User: What surface does this antibody Fv cover on its target, small ribosomal subunit protein uS15?

Target: MYLTKEVKESIFEKHGKGKNDTGSSEGQIALFTHRINHLTEHLKNNRKDYNTERSLVMMVGKRRSLLDYLKKKDILRYRAIIKELGIRK

Starting design: VH: QVQLVQSGAEVKKPGSSVKVSCKASGYNFELSTVSWVRQAPGQGLEWIGGIAPLLDTENYNAKFQGRVTITVDKSTTTAYMELSSLRSEDTAVYFCARGRGVVPPRPMDVWGQGTTVTVSS VL: DIQMTQSPSSLSASVGDRVTITCKASQSVDDDLAWYQQKPGKAPKFLIYAASKLQSGVPDRFSGSGSGTDFTLTISSLQPEDFATYFCQQLYSSPYTFGQGTKLEIK

A model of the two together, with the target as the first chain:
Amino acid sequence: MYLTKEVKESIFEKHGKGKNDTGSSEGQIALFTHRINHLTEHLKNNRKDYNTERSLVMMVGKRRSLLDYLKKKDILRYRAIIKELGIRK
Amino acid sequence: QVQLVQSGAEVKKPGSSVKVSCKASGYNFELSTVSWVRQAPGQGLEWIGGIAPLLDTENYNAKFQGRVTITVDKSTTTAYMELSSLRSEDTAVYFCARGRGVVPPRPMDVWGQGTTVTVSS
Amino acid sequence: DIQMTQSPSSLSASVGDRVTITCKASQSVDDDLAWYQQKPGKAPKFLIYAASKLQSGVPDRFSGSGSGTDFTLTISSLQPEDFATYFCQQLYSSPYTFGQGTKLEIK
């Protein structure tokens, strides 16, 4: 359950401006979403791993901050990325 | 003040559907889970299923799989349970309950007041 | 499904009595067990989690013990407000089943 270089590049290629575009809001939101999904699957089988649960909550908060920023900056890009990633508001 | 307020009583015909709402207040809705439990008259408690709003995942008792849908609306902090193809055996009080923690299952520490659903021919 | 069997199904007791209710699981649920109290016409109230940990605001006359398959709820000195039906619930494996309940009545 590791975030490999190839997985990171795929995320930024699909959701960013290219696989080396690690600074775009969409790319970072997609990266956090991948991490959130991965930790969620881990916690399903490790329900008492409270350190990981705390990390998950923190990552959701960070993704929310990025989404709020994108929403204020460009509502159309915001709507596109939440639809593409299946993120509920 | 942590609170769950459910929609009002319903009287339904067999074969129809019911959708019960559960409005949460006084806590961070996304950082908790919601479970649905029912109690037929004079009977014990039966777990129907639950949802983790943070994780956007549902888990159902297989007894109800295919007839029940649990959803949330994060903007109104409201959970919903819809039960279809109603039968007389579905007559019960339906409760929503909160679990503290983002990953189910959690003990149900706060309960709604219950919604009576009566299915009669 | 994990079956949760409570004993007794009902009991009568007097104010001040020590009361013991048991809950038996059909397979191990570790300590993933909760206890609830329900009065007629009301929603259940949460009492105990992790088999033995008392929820905030619950009187300390309530205690829980056990792990694996055998669990006990004890009320050390019964009060008038304790007459209710008590349920255990396993939180180990879906579906998260309840015991059938134990009705505690005033003698």

Advisor: It covers a mostly helical face, where a hydrophobic strip (L43, V57, V60) and the acidic E53 are bordered by the basic R47, K48, R64 and R88. Binder residues carry VH or VL, all others belong to the target, and numbering is sequential along each chain. Structures and outcomes alike are computed rather than measured, reflecting how a structure prediction model rates each variant's interface.

User: What does VH E30D/VL L91I do?

Advisor: VH E30 forms a salt bridge with R64, and VL L91 grazes R47. The pair is predicted to be neutral, so the starting design remains the incumbent. The shorter aspartate loses R64, and VL D32 loses its bridge to K48, but VL I91 hydrogen-bonds to the R47 backbone, which may compensate.

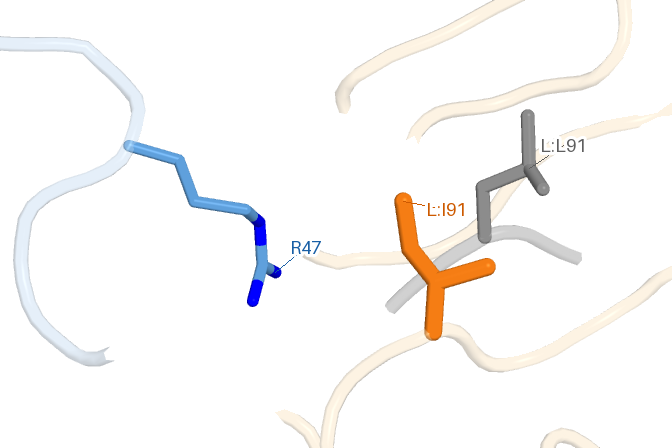
VL L91I beside target R47, with the old side chain gray, the new one orange and the target blue. Only one of the repeated predictions is pictured each time, with dashes for its possible hydrogen bonds; some don't hold up in repeat predictions, and the text doesn't count them.

User: And VH E30D/R100K?

Advisor: VH E30 pairs with R64, while VH R100 has no lasting target contact. Predicted affinity is about unchanged, and neither substitution is kept. The same two bridges disappear, and VL K53 approaches the like-charged K48. Those bridges seem dispensable in this background.

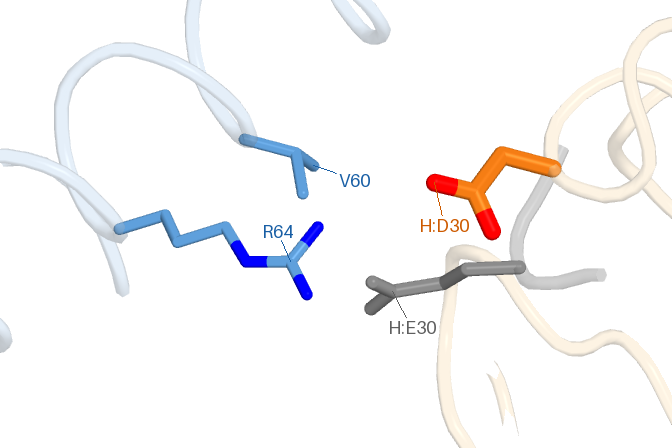
VH E30D with target V60 and R64.

User: What about VH V103K/VL D31Q?

Advisor: VH V103 rests against L43, and VL D31 bridges to K48. The variant ranks lower and is dropped. The model cannot place it reliably, so the cause is uncertain: a charge against leucine and the loss of an acid beside lysine could each hurt.

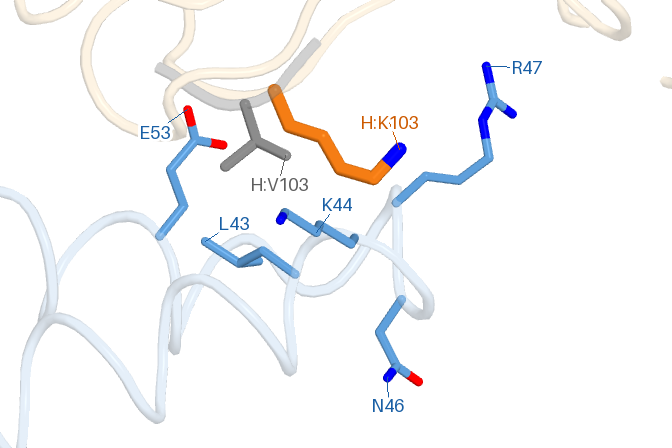
VH V103K with target L43, K44, N46, R47 and E53.

User: How does VH L54I/VL D32A fare?

Advisor: VH L54 touches V60, and VL D32 bridges to both R47 and K48. The variant ranks about level, leaving the incumbent in place. Isoleucine still reaches V60, while alanine makes no stable contact, suggesting that this acid is not essential here.

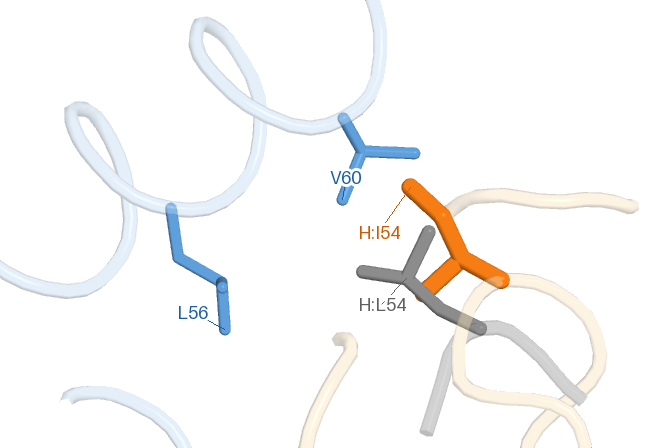
VH L54I with target L56 and V60.

User: What happens with VH L54D/G101H?

Advisor: VH L54 lies against V60, and VH G101 just brushes E53. This combination is predicted to be deleterious and is set aside. No dependable pose emerges. Burying aspartate against valine is probably costly, though histidine might also crowd the space that glycine leaves.

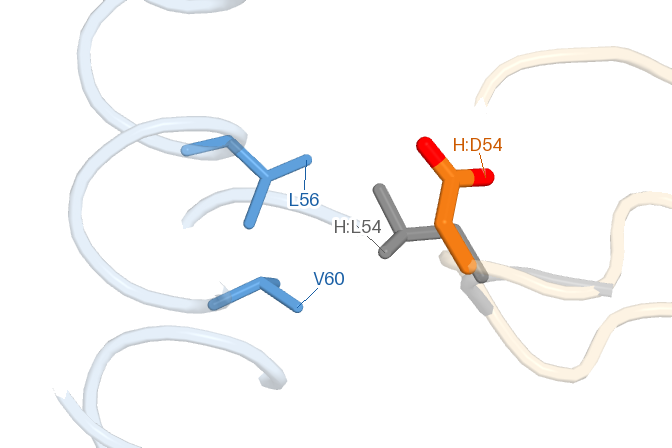
VH L54D laid onto the earlier design's pose, with target L56 and V60.

User: And VH M108F alone?

Advisor: VH M108, in CDR-H3, has no persistent contact with the target. Predicted affinity rises, and this variant becomes the incumbent. Phenylalanine makes no such contact either, VH K74 nears the like-charged R64, and VL D32 loses K48. These contacts do not explain the gain; the ring may support the loop from within.

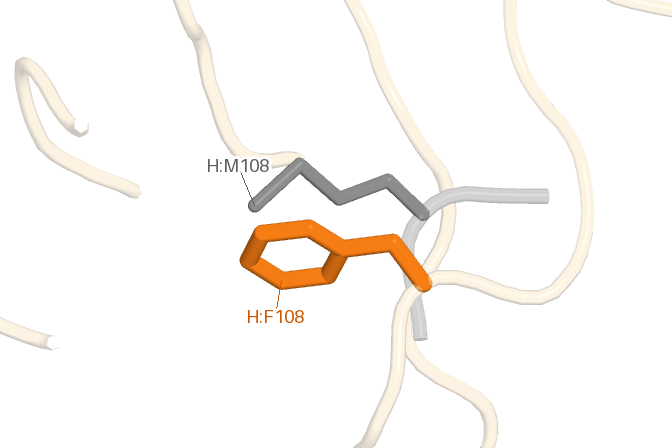
VH M108F, with no target residue near enough to draw.

User: What does VH V102K/R106W do?

Advisor: VH V102 nestles against E53 and V57 and makes a backbone hydrogen bond to E53. VH R106 bridges to E53 and hydrogen-bonds to the R47 backbone. Predicted affinity falls sharply, so the incumbent stands. The binding mode is unresolved. Replacing both residues plausibly dismantles the hold around E53, but neither can be blamed alone.

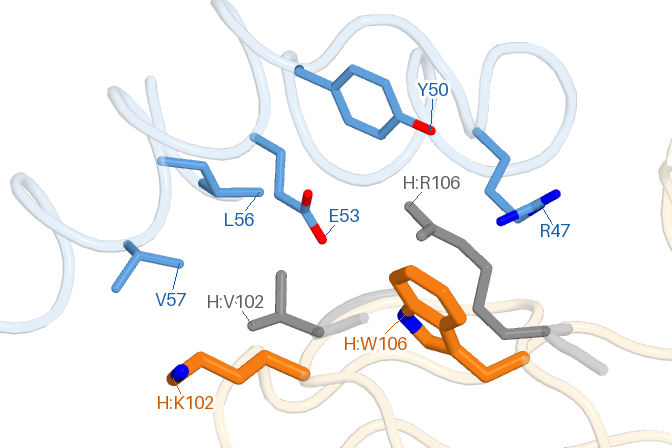
VH V102K/R106W with target R47, Y50, E53, L56 and V57.

User: What about VH L54W?

Advisor: In the incumbent, this CDR-H2 leucine meets both V57 and V60. The variant is far less likely to bind, by the model, and is discarded. It has no trustworthy pose. Since tryptophan is also hydrophobic, its bulk and shape are the likely problem against this helix.

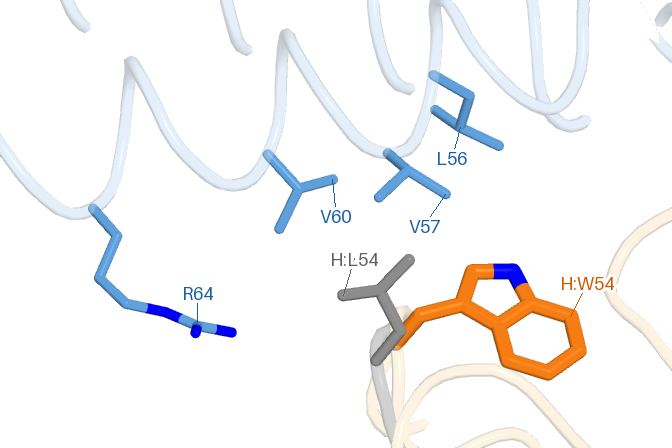
VH L54W laid onto the earlier design's pose, with target L56, V57, V60 and R64.

User: How does VH L31F/R106K compare?

Advisor: VH L31 contacts V57, while VH R106 holds E53 and the R47 backbone. The pair is expected to reduce affinity and is not retained. Phenylalanine loses V57, and lysine keeps the E53 bridge but lacks the backbone bond. Either loss could outweigh a new contact between VH V103 and E53.

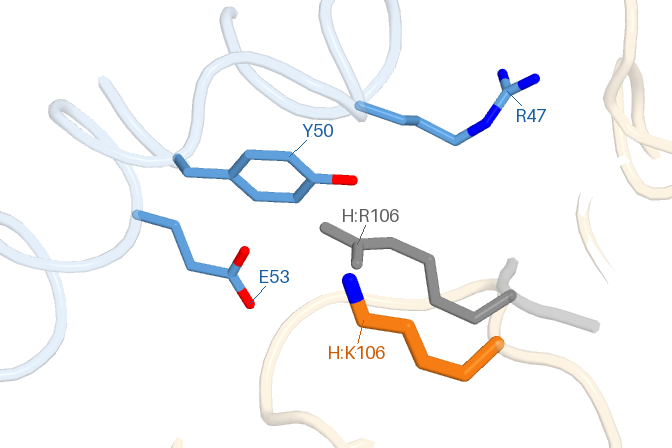
VH R106K with target R47, Y50 and E53.

User: What if VH E30D/R100K is made on the present incumbent?

Advisor: As before, VH E30 bridges to R64 and VH R100 has no regular partner. This time the variant ranks lower and is rejected, with no reliable pose to inspect. Only VH M108F distinguishes it from the earlier neutral variant, so tolerance of this pair appears to depend on background.

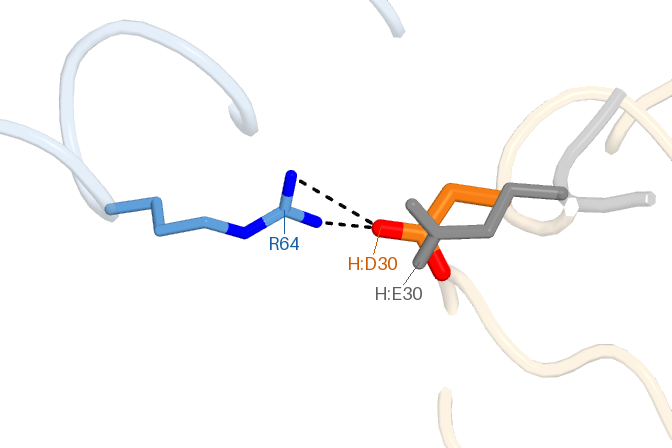
VH E30D with target R64.

User: And VH L54I by itself?

Advisor: VH L54 sits against V57 and V60. The substitution is predicted to be deleterious, so leucine stays. The pose is uncertain, but branching nearer the backbone may fit less well. The earlier neutral result includes VL D32A and lacks VH M108F, and either difference could matter.

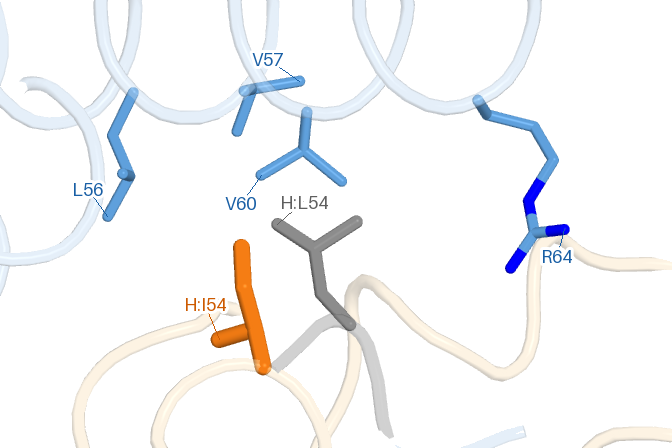
VH L54I with target L56, V57, V60 and R64.

User: What comes of VH E30W/L54V?

Advisor: VH E30 pairs with R64, and VH L54 spans V57 and V60. Predicted affinity falls, and the incumbent holds. Tryptophan finds no stable partner and valine reaches only V60, although VL D32 regains K48. The lost R64 bridge, the shorter reach or both may be responsible.

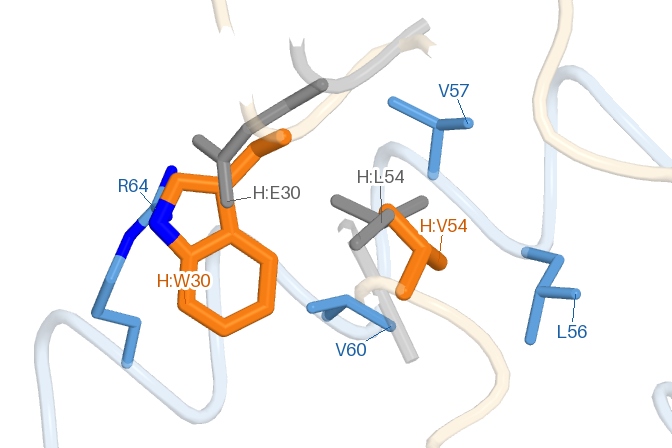
VH E30W/L54V with target L56, V57, V60 and R64.

User: How about VH D56L/VL D32K?

Advisor: VH D56 lies against R88 and makes a backbone hydrogen bond to it, while VL D32 bridges to R47. The pair is expected to enhance affinity, and both are carried forward. Leucine contacts R88 and K89, VL K32 leans on R47, and VH V103 gains K44. However, VL D31 loses K48, which now has VL K32 and VL K53 nearby. Leucine against the long aliphatic stems of arginine and lysine may outweigh that repulsion, but its effect is not isolated.

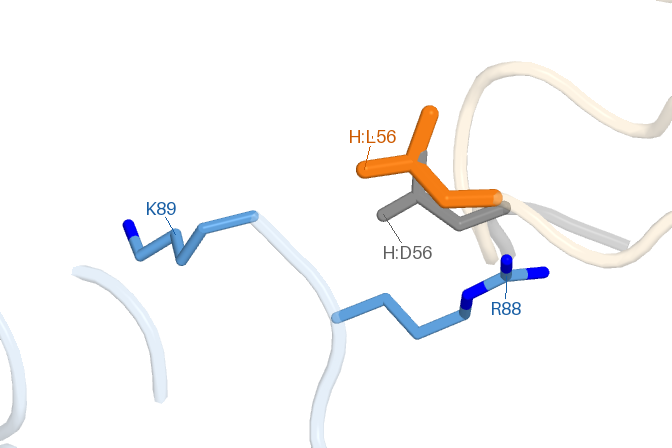
VH D56L with target R88 and K89.

User: What does VH P104V do?

Advisor: This CDR-H3 proline only skims K44. The substitution is predicted to be beneficial and joins the incumbent. Valine settles against R47, VH L54 gains target L56, VH L55 gains I36 and V60, and VL K53 no longer sits near K48. Releasing proline's backbone constraint may let the whole Fv seat more closely.

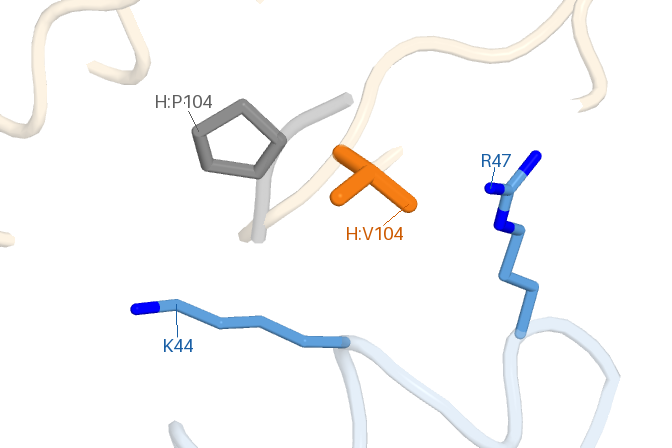
VH P104V with target K44 and R47.

User: And VL K32D/Y92M?

Advisor: VL K32 lies near the similarly charged K48, and VL Y92 hydrogen-bonds to the R47 backbone. The variant ranks higher and takes over as incumbent. The restored aspartate bridges to K48, methionine only grazes R47, and the contact with target L56 passes from VH L54 to VH L55. Turning repulsion into attraction is a plausible reason, although methionine's share cannot be separated.

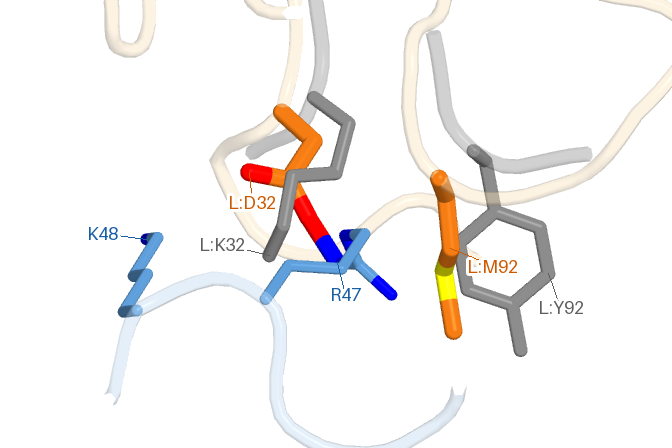
VL K32D/Y92M with target R47 and K48.

User: Which design is best overall?

Advisor: The incumbent, carrying VH D56L/P104V/M108F and VL Y92M, with VL D32 back as it starts. It ranks far above the starting design, and its interface is predicted with confidence.

Final design: VH: QVQLVQSGAEVKKPGSSVKVSCKASGYNFELSTVSWVRQAPGQGLEWIGGIAPLLLTENYNAKFQGRVTITVDKSTTTAYMELSSLRSEDTAVYFCARGRGVVVPRPFDVWGQGTTVTVSS VL: DIQMTQSPSSLSASVGDRVTITCKASQSVDDDLAWYQQKPGKAPKFLIYAASKLQSGVPDRFSGSGSGTDFTLTISSLQPEDFATYFCQQLMSSPYTFGQGTKLEIK

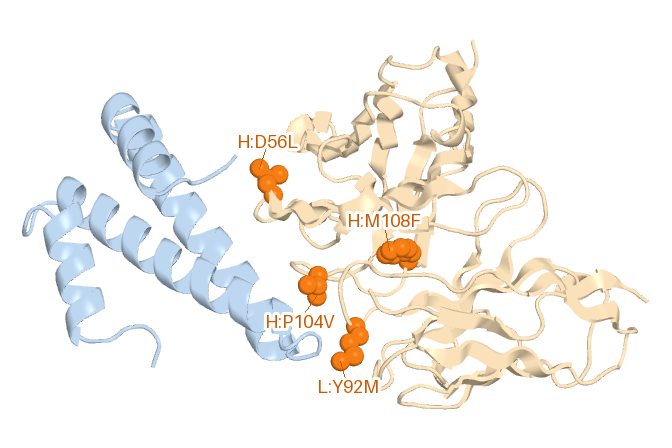
The whole final complex, with the target pale blue, the binder pale orange and side chains that differ from the start as orange spheres.

User: So what does this target want from a binder?

Advisor: The predictions favor aliphatic side chains along its helices: leucines at VH 31, 54 and 55 over target I36, L56, V57 and V60, and valines at VH 102 to 104 over T40, L43, K44, R47 and V57. E53 takes a backbone hydrogen bond from VH V102 and a salt bridge from VH R106, which also touches Y50.

Around the basic rim they favor acids, with VH E30 facing R64, VH E58 facing R88, and VL D31 and D32 facing K48, though individual bridges are sometimes dispensable. They also favor phenylalanine at VH 108, away from the target, and accommodate leucine at VH 56 beside R88 and K89.

They disfavor replacing VH L54, especially with a bulky ring. On the weaker evidence of paired substitutions, they also argue against putting charges onto the hydrophobic strip or giving up the arginine at VH 106.